User: A lone arginine sits among glutamates and leucines on one face of my target, a bacterial GIY-YIG domain-containing protein. What does a binder need there?

Target: MNETNTSLYFVYILKCADGTYYTGTTNNLTARVEAHNTKDTAAKYTKARRPVHLVYQEEASTKGAALSREYEIKQLTRAEKETLIATLSI

Starting minibinder, 64 residues: QSERQRRRRELRRERRMLILKMANTMRFIKEAIAKGKSKRQIKALMRGYEQLKRSLKRVLAQLQ

Here is the predicted structure of the unmutated complex.
Amino acid sequence: MNETNTSLYFVYILKCADGTYYTGTTNNLTARVEAHNTKDTAAKYTKARRPVHLVYQEEASTKGAALSREYEIKQLTRAEKETLIATLSI
Amino acid sequence: QSERQRRRRELRRERRMLILKMANTMRFIKEAIAKGKSKRQIKALMRGYEQLKRSLKRVLAQLQ
Repeated sequence: MNETNTSLYFVYILKCADGTYYTGTTNNLTARVEAHNTKDTAAKYTKARRPVHLVYQEEASTKGAALSREYEIKQLTRAEKETLIATLSI
Repeated sequence: QSERQRRRRELRRERRMLILKMANTMRFIKEAIAKGKSKRQIKALMRGYEQLKRSLKRVLAQLQ
């Protein structure tokens, strides 16, 4: 309902149907998660592993910050990613 | 107005949650360092902590 500015970026983690994780960035989190589950243009990884659901999100102040953070999270092992999710999720 | 009161209650709830999460996160980071967990894991947690801190600053500014 409150649609003020949409200049914020998000880094997010989805849990896929096979229990694996997908990390991405977007400026519209709700639309992107829906696209992962419904659109032909969604990432190949998540299309093959539907349904997917959001397990982690965080804001980033710029697109560059979001991309840097996405890369960092992608380097974590599965266990480290699960720790990040459990520790920092609100 | 009731919408303004609702917004302030939501902000106060968010403040409380952020403060608790930051404290728990810092405790976990200190334990991870003491246990010799990987530098990449500690860095990733620290950057997450900094994002929580930025979020708290935003909420405090809105509550004045």

Advisor: The structures and binding effects here are a prediction model's plausible guesses, not measurements. The binder's first helix lies against the target's tail, Thr87 to Ile90. Its loop and second helix meet target Glu72, Leu76, Glu80 and that arginine, Arg69. The start is our reference until a variant beats it.

User: What does the binder swap K21S do?

Advisor: The variant is far less likely to bind, by the model. Binder Lys21 hydrogen-bonds to the backbone of target Thr87 and Ser89 and rests against Leu88. Serine is probably too short to do this, and no reliable complex emerges.

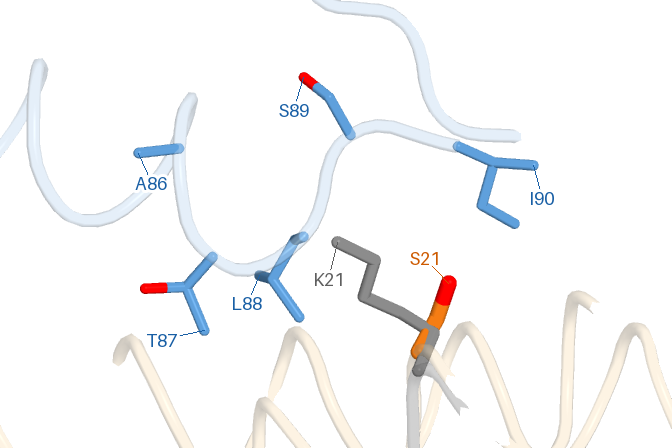
K21S near target Thr87 to Ser89, with the old side chain gray, the new one orange and target residues blue. Each close-up shows one of several predicted models, with close polar atoms joined by dashes; the discussion ignores those that don't recur across predictions.

User: And L52I with R58Q?

Advisor: Binding is predicted to be much weaker. In the second helix, Leu52 contacts target Leu88, while Arg58 grazes target Glu59. The variant cannot be placed with confidence, so altered shape, lost charge or both may be responsible.

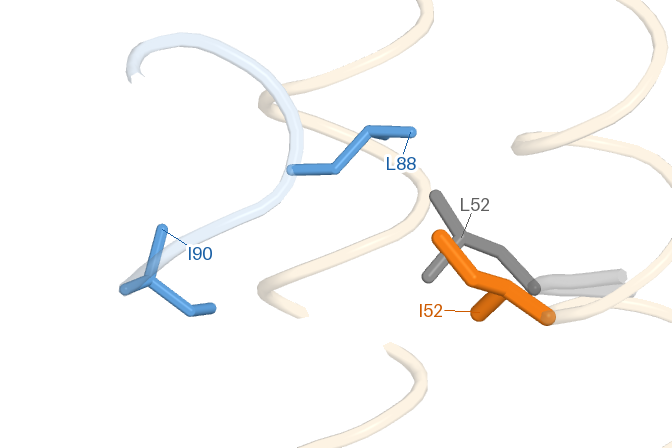
L52I beside target Leu88 and Ile90.

User: What about K21Y?

Advisor: The model makes binding far less likely and finds no convincing arrangement. Tyrosine is much larger than serine, yet both lack lysine's flexible, charged tip, which may be what suits the target's backbone here.

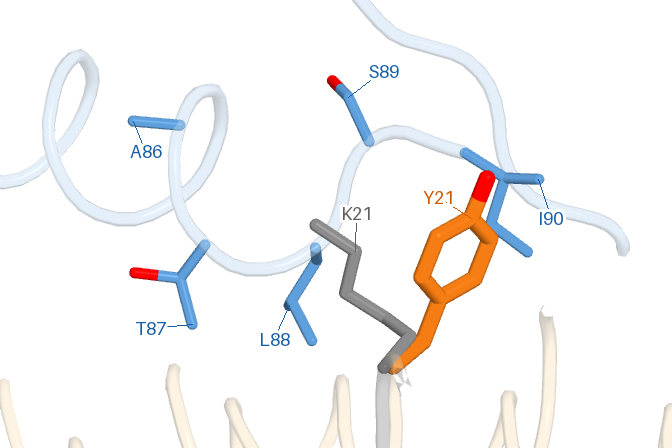
K21Y near target Thr87, Leu88 and Ser89.

User: M17S with K43R?

Advisor: This pair is predicted to bind much more weakly, with no dependable placement. Binder Met17 covers target Ile90, whereas Lys43 only brushes target Glu72. Losing methionine's nonpolar contact is a plausible cause, though neither swap is tested alone.

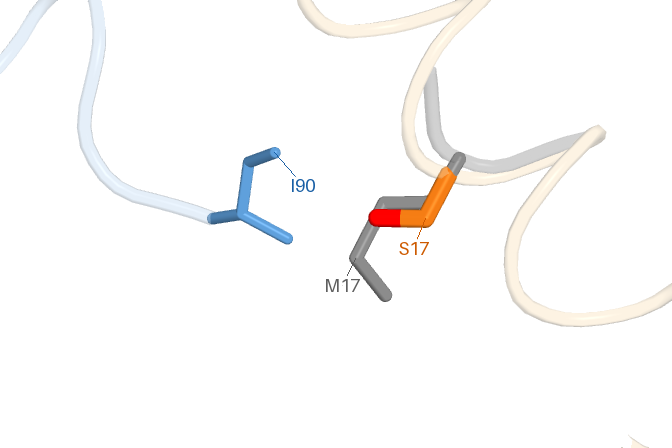
M17S beside target Ile90.

User: Q41L, K43R and Q51V together?

Advisor: This variant is predicted to bind much more tightly and becomes the reference. All three lie in the second helix. Leu41 keeps glutamine's contact with target Glu80 and adds Thr83. Two glancing contacts firm up: Arg43 forms a salt bridge with target Glu72, and Val51 settles against target Glu58. Binder Leu45 also takes over from Leu52 against target Leu88. Better packing and charge pairing may both contribute.

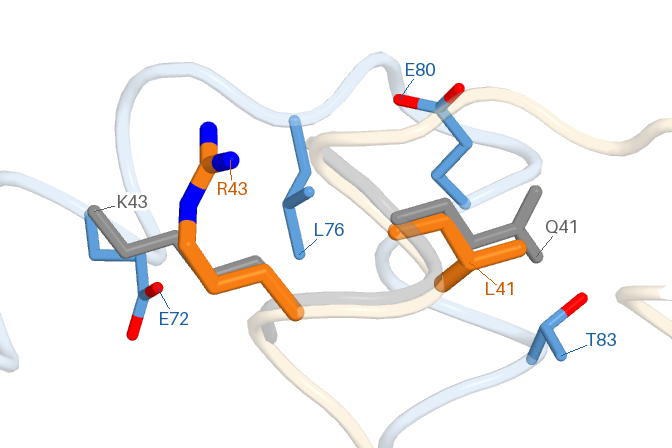
Q41L and K43R with target Glu72, Glu80 and Thr83.

User: L41K, R43N and R47Y?

Advisor: Binding becomes far less likely, by the model, and the geometry is uncertain. Binder Arg43 and Arg47 both pair with target Glu72, and neither replacement is charged. Lysine may also fit Leu41's spot poorly.

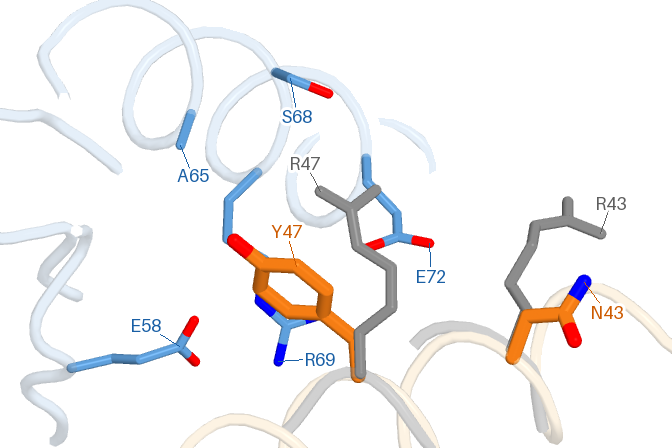
R47Y and R43N near target Ser68, Arg69 and Glu72.

User: How about K21N, S38H and L41Q?

Advisor: Much weaker binding is predicted, without a trustworthy complex. The swaps put three contacts at risk: Lys21's bonds to the target backbone, loop residue Ser38's hydrogen bond to target Glu80, and Leu41's packing against target Thr83.

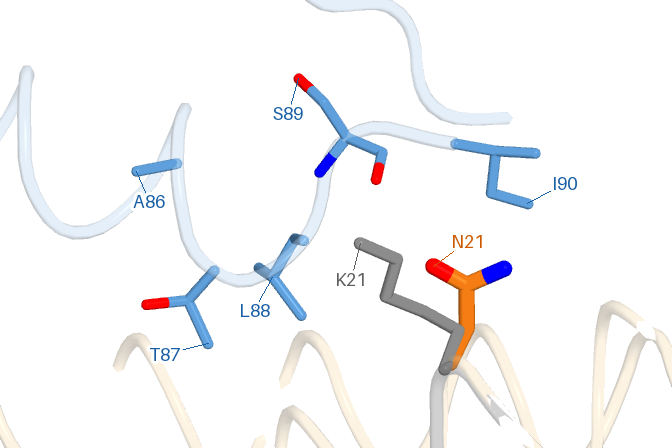
K21N near target Thr87 to Ser89.

User: K21R, R40K and G48D?

Advisor: By the model, this is far less likely to bind, and its placement is unresolved. The first two swaps keep their charge but change reach, which could disturb Lys21's backbone bonds and Arg40's links to target Gln75 and Glu80. Replacing binder Gly48 also puts an acid near target Glu58.

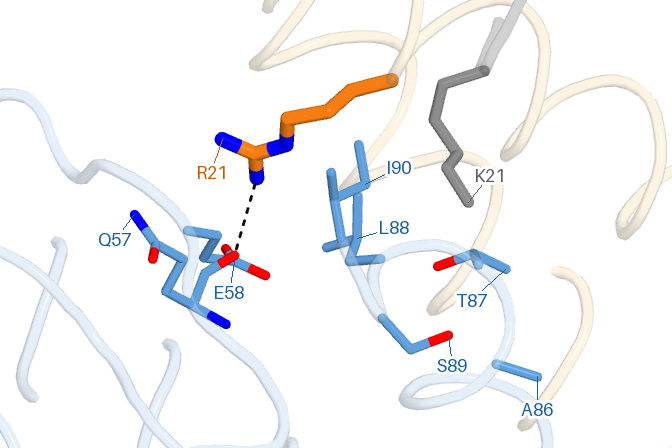
K21R with target Glu58 and Ala86 to Ile90.

User: N24R with G48R?

Advisor: Predicted binding is about the same, so the reference stays. Where Asn24 has no steady partner, Arg24 hydrogen-bonds to the backbone of target Ala86, and Arg48 reaches target Tyr56 and Leu84. However, binder Lys21 loses both backbone bonds and Arg43 its salt bridge, so gains and losses seem to cancel.

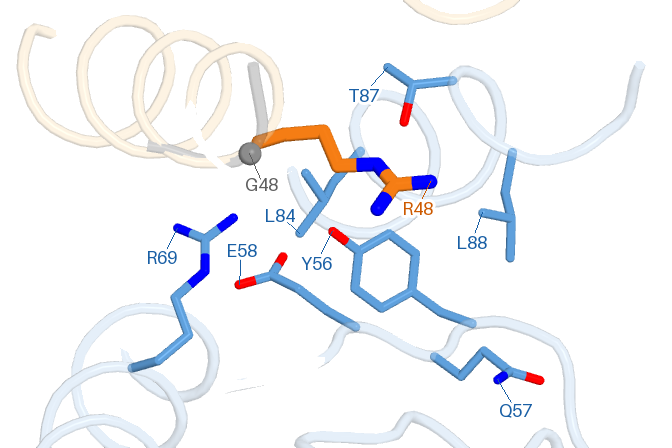
G48R near target Tyr56 and Leu84.

User: L41Y with A44W?

Advisor: The pair is predicted to bind far more weakly. Binder Ala44 sits close against target Glu72 and Leu76, with its backbone hydrogen-bonded to Arg69. No clear complex forms, perhaps because tryptophan crowds that spot or tyrosine crowds Leu41's.

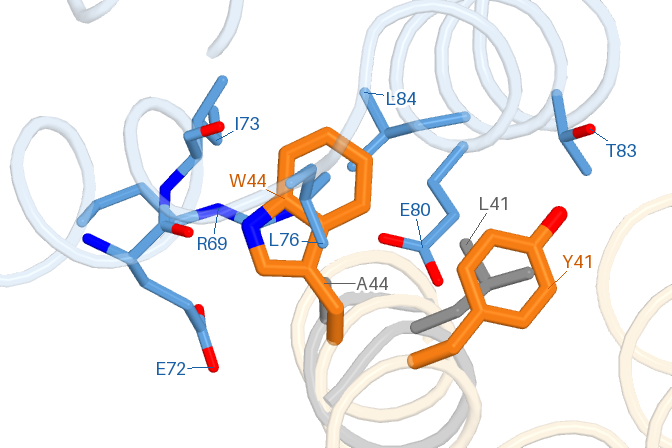
A44W and L41Y among target Glu72, Leu76 and Glu80.

User: L18F, N24R and R47F?

Advisor: Predicted binding is much weaker. Phe47 leans on target Arg69 but gives up arginine's salt bridge to Glu72 and hydrogen bond to Ser68. Phe18 loses leucine's faint touch on target Ile90. Arg24 bonds to the backbone of the target's tail, apparently too little compensation, while binder Lys21 loses one bond there.

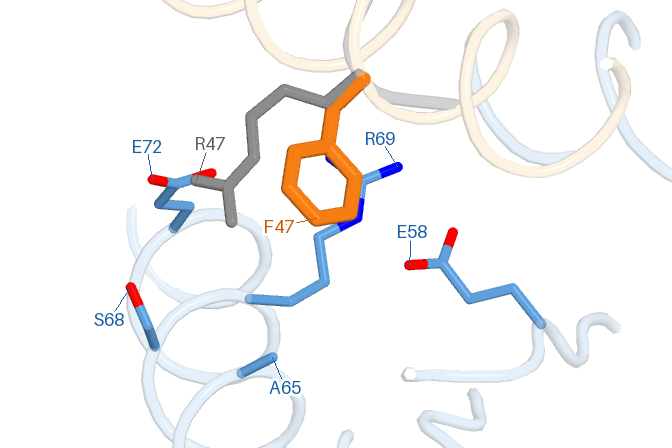
R47F near target Ser68, Arg69 and Glu72.

User: L41R alone?

Advisor: It is far less likely to bind, by the model, which gives no firm placement. Although target Glu80 is close enough to suggest a salt bridge, leucine's compact nonpolar fit against Glu80 and Thr83 seems to matter more.

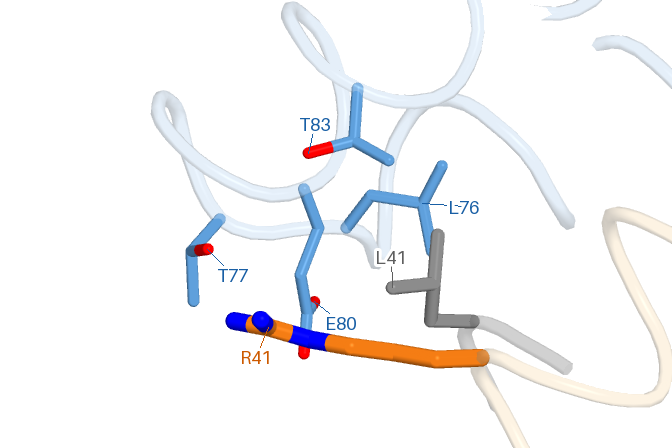
L41R beside target Glu80 and Thr83.

User: F28N alone?

Advisor: It is predicted to bind more tightly and becomes the reference. In the first helix, Phe28 lies against target Thr83 and Thr87. Asn28 keeps the Thr87 contact and adds a hydrogen bond to it, so a small polar group probably suits this threonine. The gain comes despite losing binder Arg43's salt bridge and Leu45's contact with target Leu88.

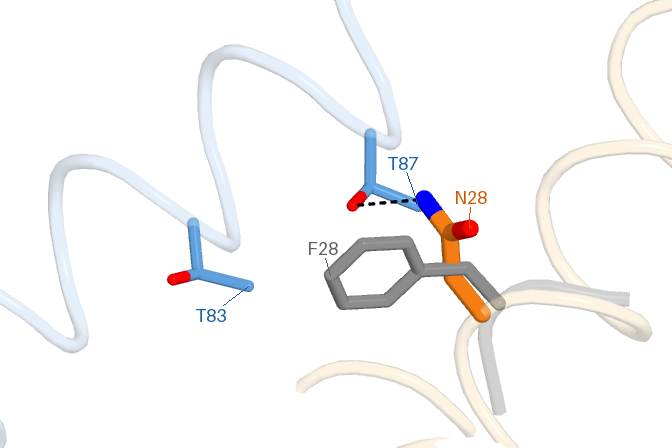
F28N beside target Thr83 and Thr87.

User: T25L, S38H and L52F?

Advisor: This variant is predicted to bind much more weakly. Leu25 keeps threonine's contacts with target Thr87 and Leu88, and Phe52 gains contact with Leu88, but His38 loses serine's hydrogen bond to target Glu80. Binder Lys21 and Asn28 each lose a hydrogen bond too, suggesting that added bulk shifts the fit.

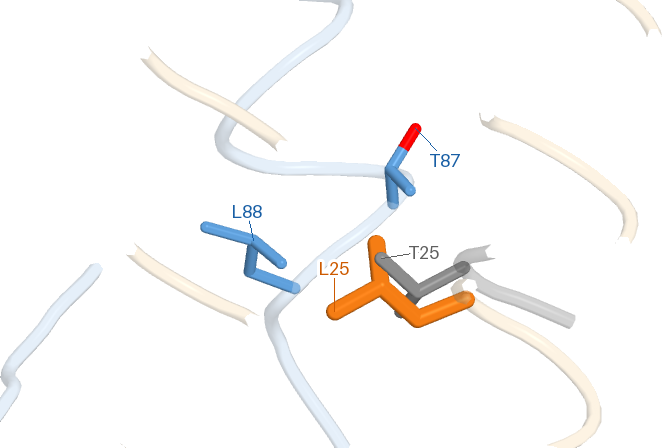
T25L against target Thr87 and Leu88.

User: S38T, L41Q and R54F?

Advisor: The model rates binding far less likely and leaves the arrangement uncertain. Binder Arg54 only skims target Ser61, so the likelier causes lie around target Glu80, where threonine adds a branch and glutamine replaces nonpolar Leu41.

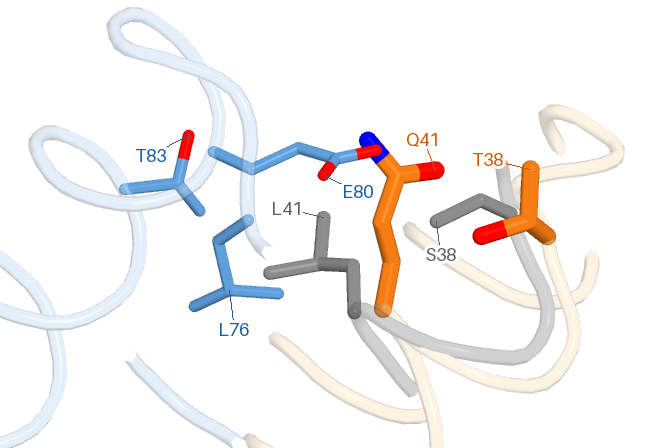
L41Q and S38T near target Glu80 and Thr83.

User: R43K, R47P and R58E?

Advisor: Far weaker binding is expected, with no reliable structure. Binder Arg43 hardly meets the target now, but Arg47 and Arg58 form salt bridges with target Glu72 and Glu59, respectively. Proline may also distort the helix, and Glu59 may repel the new glutamate.

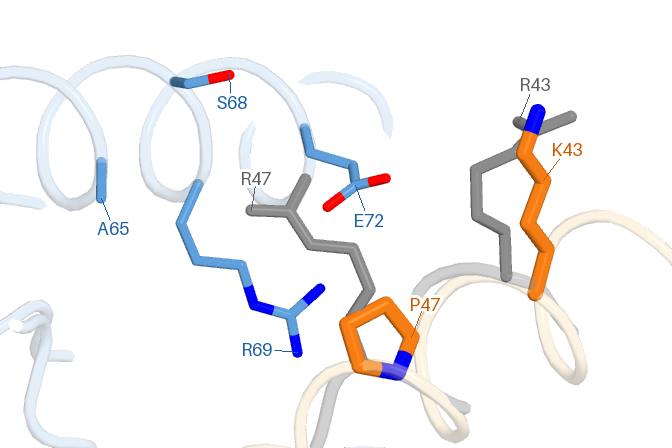
R47P and R43K near target Arg69 and Glu72.

User: S38E, A44E and R58N?

Advisor: This is much less likely to bind, by the model, and finds no settled position. Glutamates replace small residues facing target Glu80 and Glu72, plausibly causing crowding and repulsion. Asparagine cannot keep the salt bridge to target Glu59.

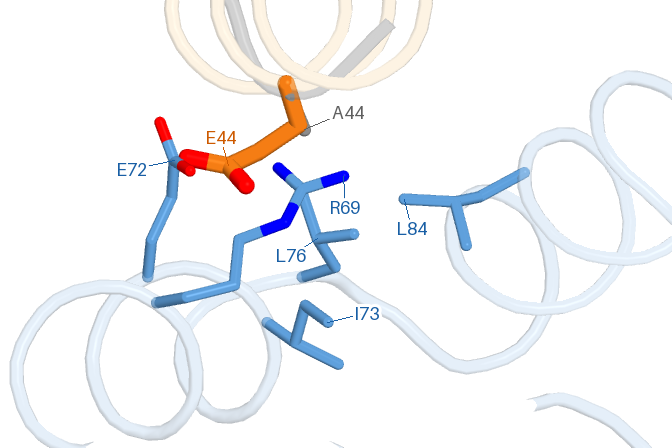
A44E among target Arg69, Glu72 and Leu76.

User: What does R54T do?

Advisor: Predicted binding is essentially unchanged, and the reference stays. Threonine drops Arg54's fleeting contact with target Ser61, which apparently contributes little.

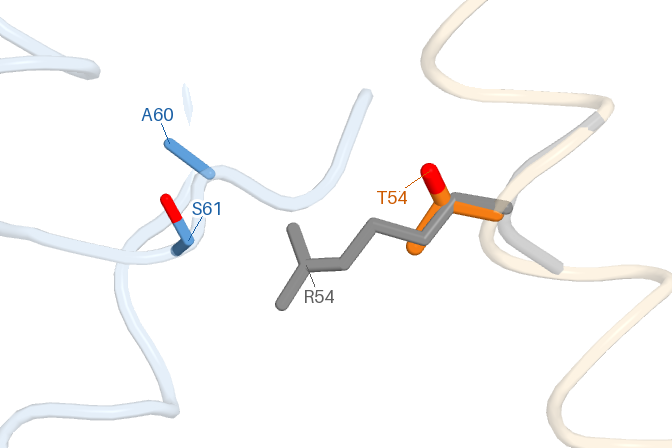
R54T near target Ala60 and Ser61.

User: N24G with R43D?

Advisor: The pair is predicted to bind more tightly and becomes the reference. Gly24 loses asparagine's slight contact with target Thr87, and Asp43, like arginine, only grazes target Glu72. These contacts do not explain the gain.

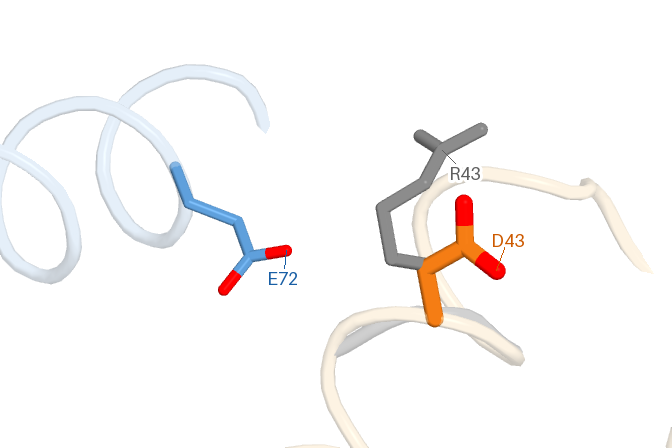
R43D near target Glu72.

User: Which design is best overall?

Advisor: That latest reference, which is predicted to bind much more tightly than the start, with a confidently modelled interface. Relative to the start, it carries N24G, F28N, Q41L, K43D and Q51V.

Final sequence: QSERQRRRRELRRERRMLILKMAGTMRNIKEAIAKGKSKRLIDALMRGYEVLKRSLKRVLAQLQ

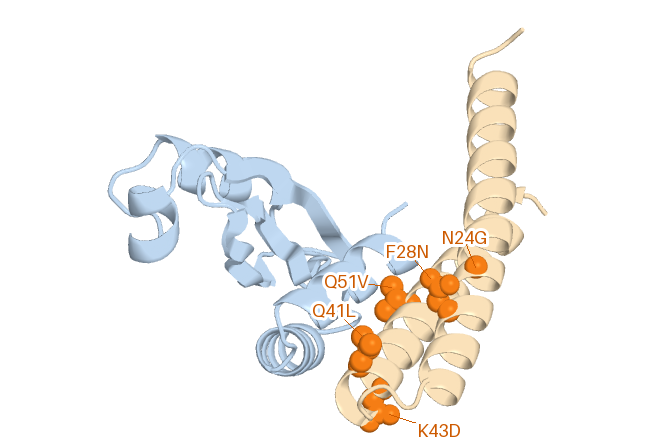
The final complex, with the target pale blue, the binder pale orange and side chains that differ from the start as orange spheres.

User: So what does this target want?

Advisor: Along the target's tail, the predictions favor binder Lys21 for backbone hydrogen bonding, small polar Thr25 and Asn28 against target Thr87, and nonpolar Met17 on target Ile90. Around target Leu76, Glu80 and Leu84, they favor a small hydrogen-bonding Ser38, long Arg40, compact Ala44, and nonpolar Leu41 and Leu45. Farther along, binder Val51 rests on target Glu58, while Arg47 and Arg58 pair with target Glu72 and Glu59.

Single swaps support the choices at binder positions 21, 28 and 41; the rest depend on combined swaps or contacts alone. The predictions argue against replacing Lys21, putting a positive charge at 41, adding bulk or acid at 38 and 44, or removing Arg47's charge.